# Editing a nanobody against ribosomal protein uS11

The target is small ribosomal subunit protein uS11.

Target sequence: MAKEIKKTLNTGRIYITASFNNTLVTITDQNGQVMFWGSTGLSGFKGARKSTPYAATTAIENAVKKAKEAGLTSVQVFIKGPGAGRDAVLGVVRSQGLKVTSLADISPMAHNGPRPSKRRKGK

Starting nanobody, numbered sequentially along the chain: EVQLVESGGGLVQPGRSLTLSCAASGFIFIDYEMGWYRQAPGKQRELVAAIEDDNPNYADSVKGRFTISRDNAKNSIYLQMNSLRPEDTALYYCAAQAIKGVDFYWGQGTQVTVSS

The predicted pose of the binder on its target:
């Protein structure tokens, strides 16, 4: 037996996982129940094109459009990761006319690795 | 009545493989995008893999290890999970989202436990 998700959503949460390879979009209600999803793959992009800013923008737009059909007007935005979708989400949400009530970066701690040094550039 | 029935979960050792299946009924299968979410105890449910037609998409944490596939003749999707790690331990849910419109469905989930 499958659990049907409600068709109406006025206030919700948008979770963006913006990896280097693609952008994944999850839209939930206020309690965290997933209502809609999107990704650069689900928007028809393939291969390296999944990592582009255009693909990220399209994936977010498509998921948000579905949520707006369900009544979404106001969102909290949660962003994870460094990919192209990280920069795209606020532009899309604004252009779609949604009120952003909060913005949070929920990225995990970065891996330990080489750190570029400005000393080699004369400063 | 819409049904999404997951199967194939179990207890396995790290480094081993499992295949999850989800059989769908009660809707026109080709009109839906299909996917797998997972939820570990105390954590938010997260997207693992999704597929529309033959175009898959994966979370970075599973890319290269997991493969989603879709068989329209059997109204089913599958998740091949290779090189399993303890952090893959979770309840795995089948999900369906209408390509047109707003319908979204969850299955009941199948447990995958990876431990020594």
């Amino acid at each position: 037996m499958a659990k049907e998700i409600k068709k109406t959503l006025n206030t919700g949460r948008i979770y963006i996982t913006a990896s280097f390879n693609n952008t994944l979009v999850t839209i939930t209600d206020q309690n965290g129940q997933v209502m809609f999803w999107g990704s650069t793959g689900l928007s028809g992009f393939k291969g390296a094109r999944k990592s582009t800013p255009y693909a990220a923008t399209t994936a977010i737009e498509n998921a948000v459009k579905k949520a707006k059909e369900a009544g979404l007007t106001s969102v909290q935005v949660f962003i994870k990761g460094p990919g192209a979708g990280r920069d795209a989400v606020l532009g899309v949400v604004r252009s779609q006319g949604l009120k952003v009530t909060s913005l949070a970066d929920i990225s995990p701690m970065a891996h330990n690795g080489p750190r570029p040094s400005k000393r080699r550039k004369g400063k | 009545e819409v049904q999404l029935v997951e199967s194939g979960g179990g207890l396995v050792q790290p480094g081993r493989s499992l295949t999850l299946s989800c059989a769908a009924s009660g809707f026109i299968f080709i009109d839906y995008e299909m996917g797998w979410y997972r939820q570990a105890p105390g954590k938010q449910r997260e997207l693992v893999a999704a597929i529309e037609d033959d175009n898959p998409n994966y979370a970075d944490s599973v890319k290269g290890r997991f493969t989603i596939s879709r068989d329209n003749a059997k109204n089913s999707i599958y998740l091949q999970m290779n090189s399993l790690r303890p952090e893959d331990t979770a309840l795995y849910y089948c999900a369906a989202q209408a390509i047109k419109g707003v319908d979204f469905y969850w299955g009941q989930g199948t447990q995958v436990t990876v431990s020594s």

All structures and outcomes described here are computational predictions, not measurements.

## CDR3 and the neighboring loops

What happens when the binder's Glu33 goes to Val in CDR1 and Tyr105 to Asn in CDR3? Predicted affinity is lower than for the starting design, which remains the parent, the design on which edits are made. In the parent, Glu33 hydrogen-bonds to target Trp37 and lies against target Leu42, while Tyr105 rests on target Ala2 and Glu4. A valine side chain cannot make that hydrogen bond, but the mutant has no reliable modeled pose to show which edit matters.

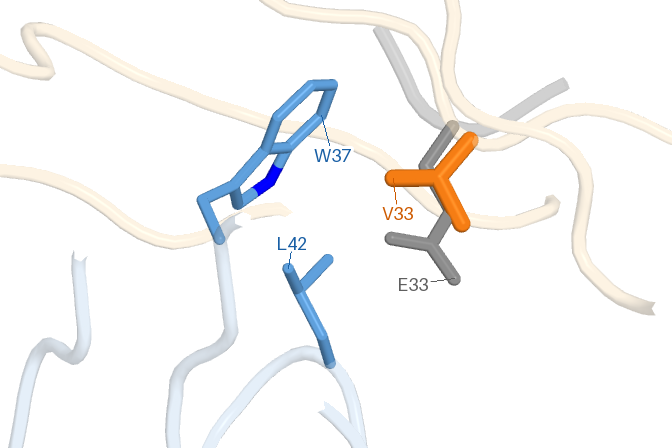
Glu33 to Val near target Trp37 and Leu42, with the old side chain in gray, the new one in orange and target residues in blue. In every panel, a dashed line is a polar contact in that particular model; the text counts only contacts that most of the models share.

How does the binder fare with Ala98 to Ser and Val102 to Pro, both in CDR3? The calculation disfavors the pair. The parent's Ala98 backbone hydrogen-bonds to target Lys66, and its Val102 sits against target Lys7 and Phe36. Proline restricts the backbone and might reshape this loop, although the mutant's placement is too uncertain to tell.

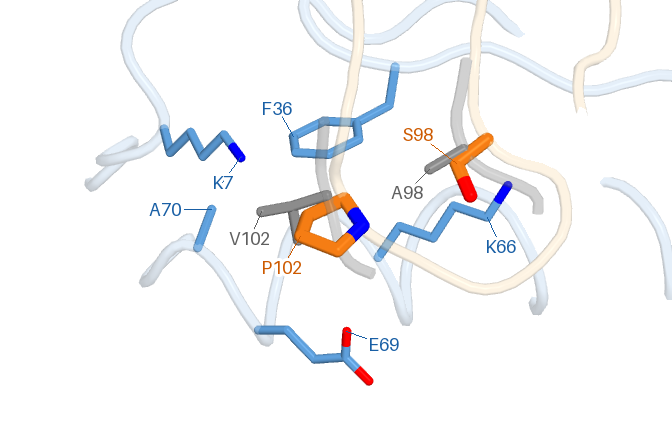
Val102 to Pro and Ala98 to Ser, with target Lys7, Phe36, Lys66 and Glu69.

What about Gly101 to Ala with Tyr105 to Leu, in the same loop? This mutant has lower predicted affinity. In the parent, Gly101 also offers its backbone to target Lys66. Alanine may limit the turn that allows this, and leucine may cover the target's N-terminus less well than tyrosine. Without a dependable pose, both remain guesses.

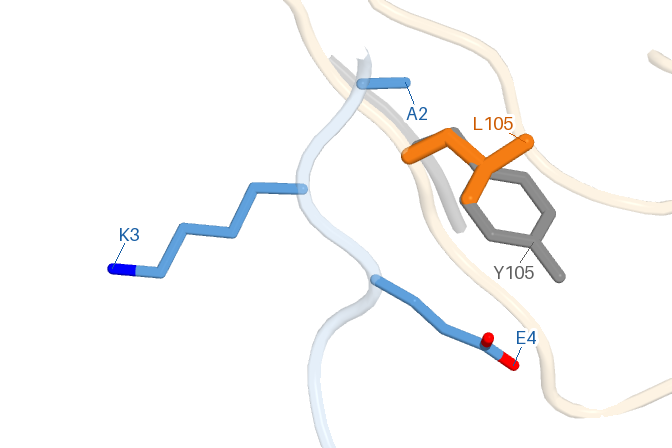
Tyr105 to Leu beside target Ala2, Lys3 and Glu4.

What follows from changing the binder's Gln97 to Tyr and Tyr105 to Arg? Predicted affinity falls. Gln97, in CDR3, hydrogen-bonds to the backbone of target Trp37 and fits among target Phe36, Trp37 and Lys66. A rigid ring may not reproduce that fit. Arg105 could in principle pair with target Glu4, but no trustworthy model of the complex emerges to support this.

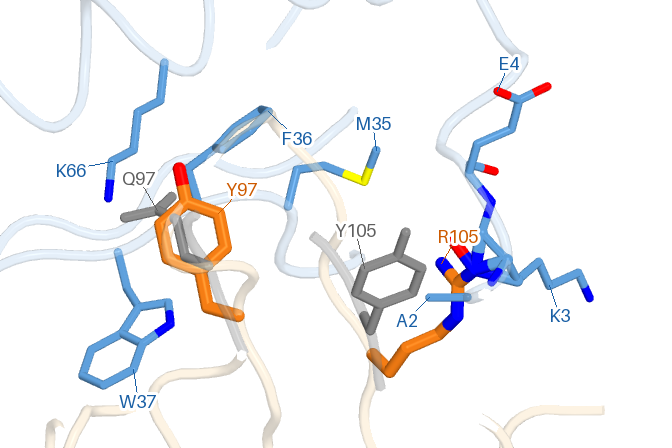
Gln97 to Tyr and Tyr105 to Arg, with target Ala2, Glu4, Phe36, Trp37 and Lys66.

How do Gly35 to Tyr in CDR1 and Tyr58 to Thr in CDR2 compare with the parent? Together they are disfavored by the calculation. The parent's Gly35 only grazes target Trp37, and its Tyr58 is in slight contact with target Asn22 and Leu24. The mutant's contacts cannot be assigned, but glycine may be useful here because it leaves room for the target's tryptophan.

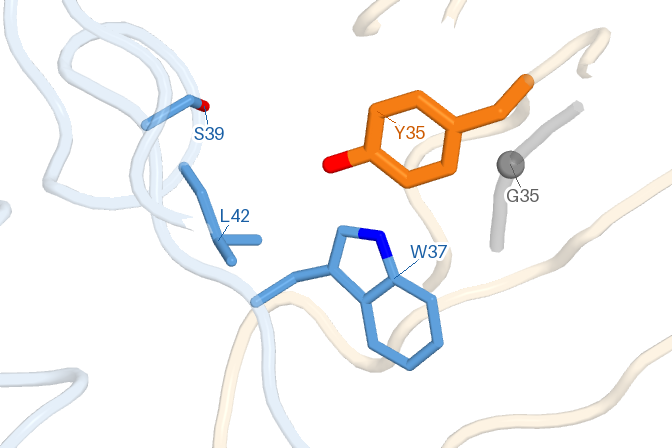
Gly35 to Tyr near target Trp37, Ser39 and Leu42.

What if the binder's Gly35 goes to Met, along with Phe104 to Ile in CDR3? Predicted affinity is lower, so the starting design is still the parent. Phe104 lies against target Ile5 and the stretch from Val34 to Trp37, and its backbone pairs with that of Ile5. The smaller isoleucine may cover this broad patch poorly, or methionine may crowd Trp37. The model does not settle on a pose that would distinguish these.

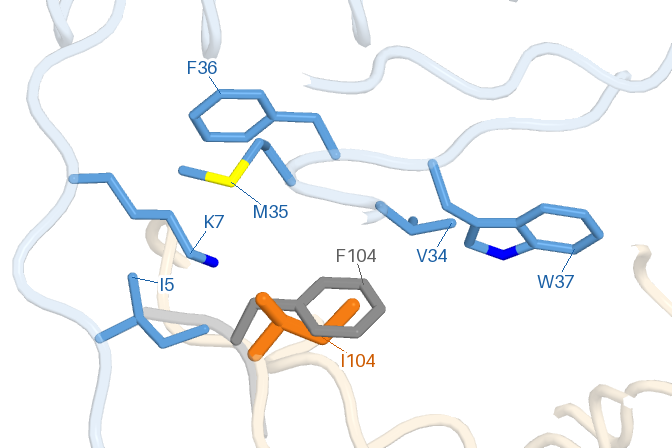
Phe104 to Ile among target Ile5, Val34, Met35, Phe36 and Trp37.

## CDR2, paired with positions in the other loops

What is the effect of Ala59 to Thr in CDR2 with Val102 to Thr in CDR3? The calculation favors this mutant, and it becomes the parent. Position 59 only brushes target Leu24, before and after. Thr102 keeps valine's contact with target Phe36, adds one with Glu69, and now meets Lys7 through a hydrogen bond from its own backbone. Framework Gln44 loses contact with target Tyr15. A polar residue of valine's shape may suit the charged surroundings of position 102, but neither edit is tested alone.

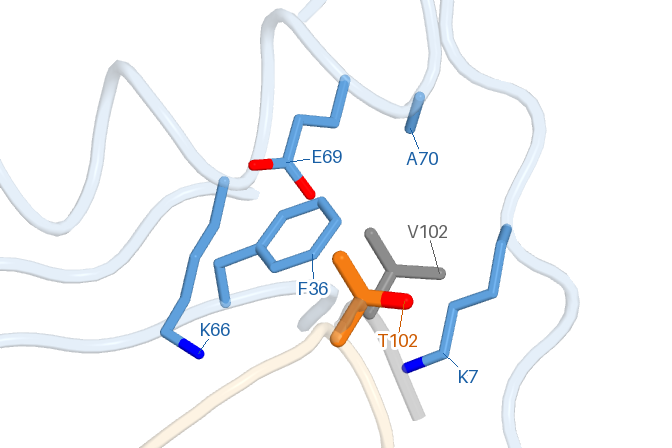
Val102 to Thr with target Lys7, Phe36, Lys66 and Glu69.

How does this parent respond to Met34 to Lys in CDR1 and Asn57 to Glu in CDR2? Predicted affinity is much higher, and both edits are carried forward. Asn57 rests against target Asn22, Leu24 and Ser39. Glu57 keeps those contacts, hydrogen-bonds to target Asn22, Ser39 and Thr40 and to the backbone of Thr40 and Gly41, and forms a salt bridge with target Lys50. The longer, negatively charged side chain seems well matched to a site rich in hydrogen-bond donors.

In the framework, Leu47 gains contact with target Trp37, and Trp106 gains a hydrogen bond to the backbone of target Val34. Binder position 34 hardly meets target Trp37 as either residue, so the contacts point to Glu57, though a contribution from Lys34 cannot be excluded.

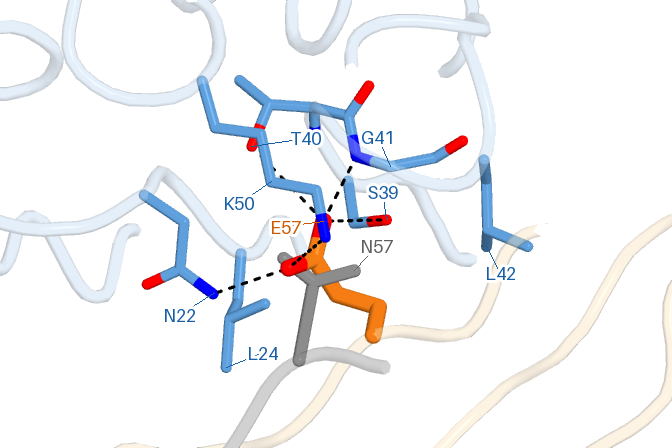
Asn57 to Glu among target Asn22, Leu24, Ser39, Thr40, Gly41 and Lys50.

## Around the target's Trp37 and Lys66

What comes of Gly35 to Ile in CDR1 together with Lys100 to Glu in CDR3? The pair is strongly disfavored by the calculation. In the parent these positions make only glancing contact, with target Trp37 and Lys66 respectively, and the mutant cannot be placed reliably. Every mutant that enlarges Gly35 fares worse, which suggests a lack of space, but each also carries another edit.

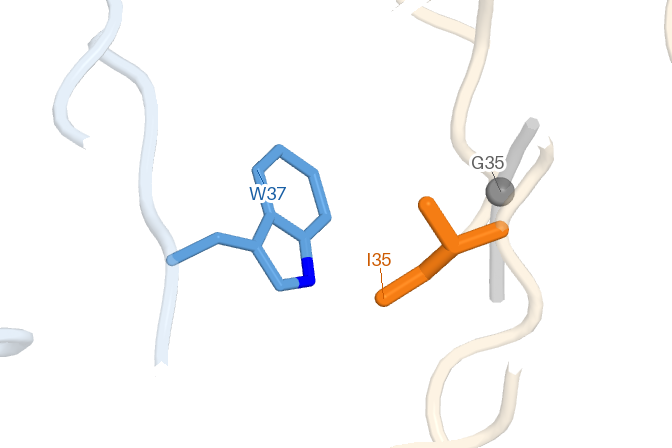
Gly35 to Ile next to target Trp37.

What happens when the binder's Thr59 returns to Ala and Phe104 goes to Met? Predicted affinity drops. Met104 keeps the backbone pairing with target Ile5 and phenylalanine's other contacts, and it also touches target Val34. Ala59 stays at the edge of target Leu24. In CDR2, Asn55 trades its hydrogen bonds to the backbone of target Gly41 and Phe45 for one to Lys46. That shift, or methionine's flexibility, may be the cost, since the contacts at the edited positions show no clear loss.

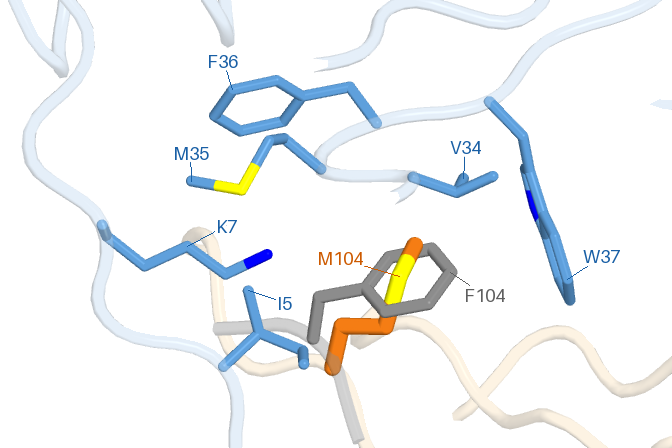
Phe104 to Met against target Ile5, Val34, Met35, Phe36 and Trp37.

And with Lys100 to Asp and Phe104 to Gln, both in CDR3? Predicted affinity is far lower. The parent's Lys100 scarcely reaches target Lys66, whereas Phe104 covers a largely hydrophobic patch that a polar amide would probably suit poorly. No credible pose is available to check this, and the charge reversal at position 100 may also count.

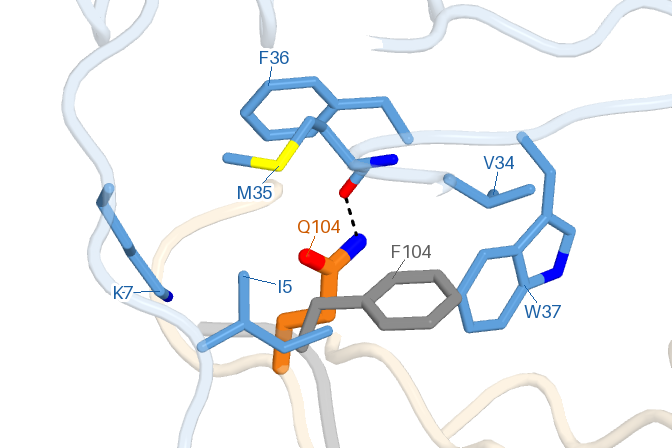
Phe104 to Gln with target Ile5, Met35, Phe36 and Trp37.

How do Glu33 to Gln in CDR1 and Ala50 to Ile in CDR2 fare? The calculation disfavors them by a wide margin. Gln33 keeps the hydrogen bond to target Trp37, and Ile50 touches that residue as well as target Leu42. However, binder Leu47 loses contact with Trp37, and binder Gln44 and Asn55 lose hydrogen bonds to the backbone of target Gly32 and Phe45, respectively. The added bulk may unsettle the wider fit, or the lost charge may matter.

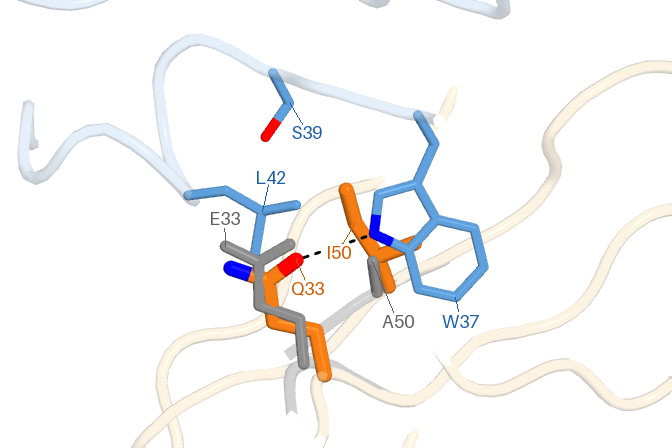
Glu33 to Gln and Ala50 to Ile around target Trp37, Ser39 and Leu42.

What does Gln97 to Leu in CDR3 do on its own? It lowers predicted affinity sharply. The parent's glutamine lies against target Trp37 and Lys66 and hydrogen-bonds to the Trp37 backbone. Leucine is of similar size, but its side chain cannot form that bond. Although the mutant's pose is unresolved, this single edit shows that the position matters to the prediction, probably through its polar tip.

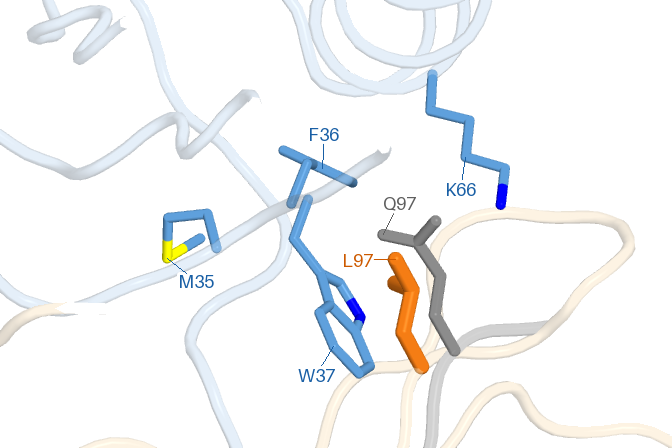
Gln97 to Leu near target Met35, Phe36, Trp37 and Lys66.

What if CDR3 takes Gln97 to Trp and Ile99 to Trp? This mutant is heavily disfavored by the calculation. It gives up the glutamine amide and adds bulk at position 99, whose backbone hydrogen-bonds to target Lys66 in the parent. Its own contacts are uncertain, but the result agrees with those for tyrosine and leucine: hydrophobic surface does not appear to substitute for Gln97.

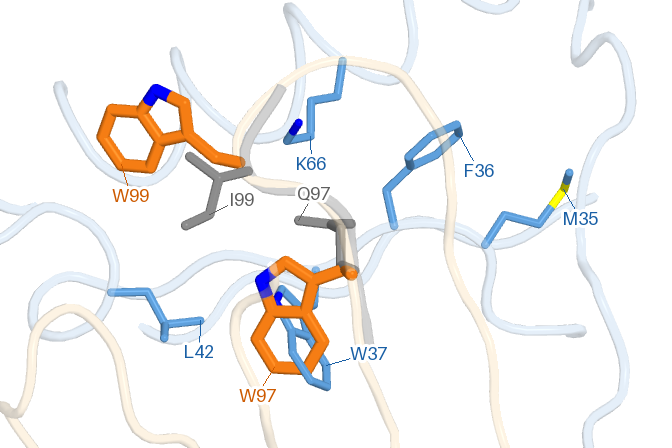
Gln97 to Trp and Ile99 to Trp, laid onto the parent's pose, with target Phe36, Trp37, Leu42 and Lys66.

## CDR2 and the edges of the interface

What results from Glu52 to Trp in CDR2 and Asp103 to Trp in CDR3? Predicted affinity is lower. Replacing Asp103 removes a negative charge close to target Glu4, yet the new ring only skims target Ile5. Trp52 makes as little contact with target Leu42 as glutamate does. In the framework, Gln108 gains contact with target Met1 while Val2 loses target Ala2. The contacts do not clearly explain the result, though both large rings may be left with little to bury against.

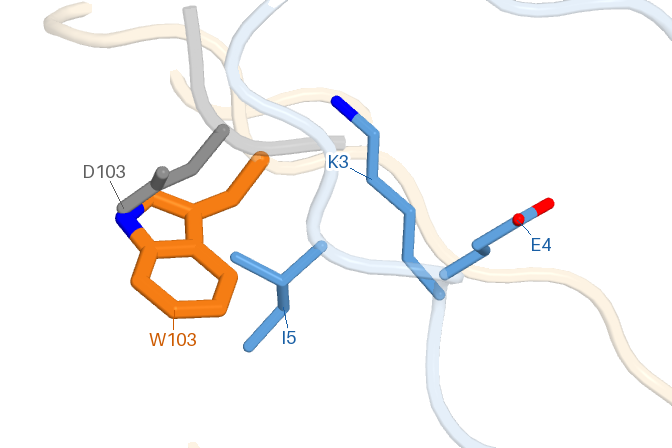
Asp103 to Trp beside target Lys3, Glu4 and Ile5.

How does the binder respond to Glu33 to Arg in CDR1 with Pro56 to Gly in CDR2? Predicted affinity falls steeply. Arg33 still lies on target Trp37, but it loses the hydrogen bond and the contact with target Leu42, and brings positive charge near target Lys66. Gly56 lacks the backbone hydrogen bond that proline makes to target Lys50, and binder Lys63 now sits near that same lysine. Framework Tyr37 and Gln44 also lose hydrogen bonds to target Thr26 and Gly32. Charge repulsion and a looser CDR2 could both contribute.

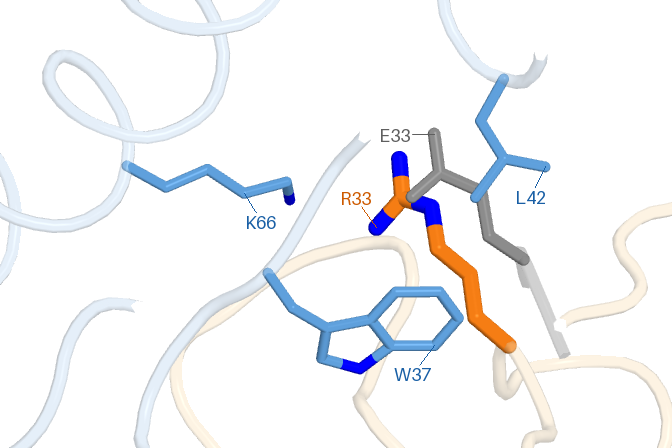
Glu33 to Arg with target Trp37, Leu42 and Lys66.

What does Thr59 to Asp in CDR2 do alone? It is favored by the calculation and is kept. Asp59 settles against target Leu24, which threonine only brushes, while binder Val2, Gln3 and Leu4 lose their contacts with target Met1 and Ala2. The gain belongs to this edit, but a carboxylate is not an obvious partner for leucine, so the contacts explain it only in part.

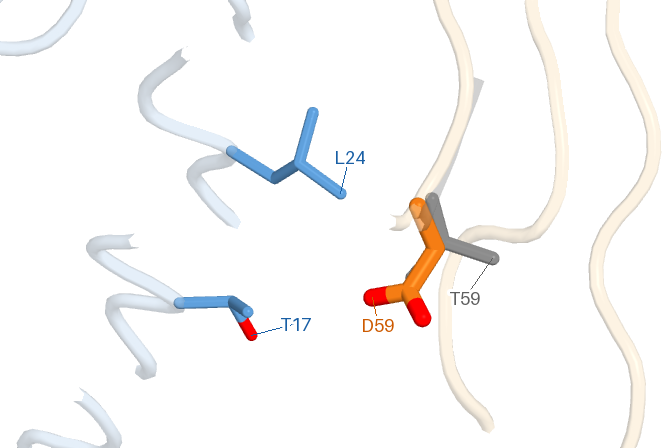
Thr59 to Asp near target Thr17 and Leu24.

## The interface as a whole

The best design overall carries Met34 to Lys, Asn57 to Glu, Ala59 to Asp (by way of Thr) and Val102 to Thr. Its predicted affinity is far higher than that of the starting nanobody, and its interface is modeled with confidence.

Final sequence: EVQLVESGGGLVQPGRSLTLSCAASGFIFIDYEKGWYRQAPGKQRELVAAIEDDNPEYDDSVKGRFTISRDNAKNSIYLQMNSLRPEDTALYYCAAQAIKGTDFYWGQGTQVTVSS

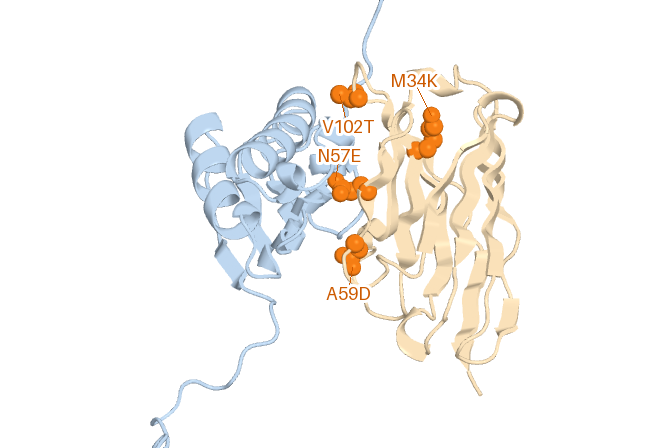
The whole final complex, with the target in pale blue, the binder in pale orange and side chains that differ from the start as orange spheres.

The predictions favor a binder that meets the target's polar patch with acidic side chains. Glu57 reaches target Asn22, Ser39, Thr40, Gly41 and Lys50, and aspartate is preferred to threonine at position 59. In the framework, Asp60 hydrogen-bonds to target Ser19 and Asn21, and Glu46 pairs with target Lys80.

Around target Trp37, they favor a close fit of polar and hydrophobic groups. The binder's Glu33 and Gln97 supply hydrogen bonds, while its Tyr37, Leu47, Ala95 and aromatic Phe104 supply packing. CDR3 presents the backbone of residues 98, 99 and 101 to target Lys66, with the small, polar Thr102 against target Phe36.

The clearest thing to avoid is replacing the binder's Gln97. With less certainty, because the edits come in pairs, the predictions also disfavor added bulk at binder positions 35 and 50, positive charge at 33, acidic residues at 100, loss of the rings at 104 and 105, and tryptophans at 52 and 103, where they find little target surface to cover.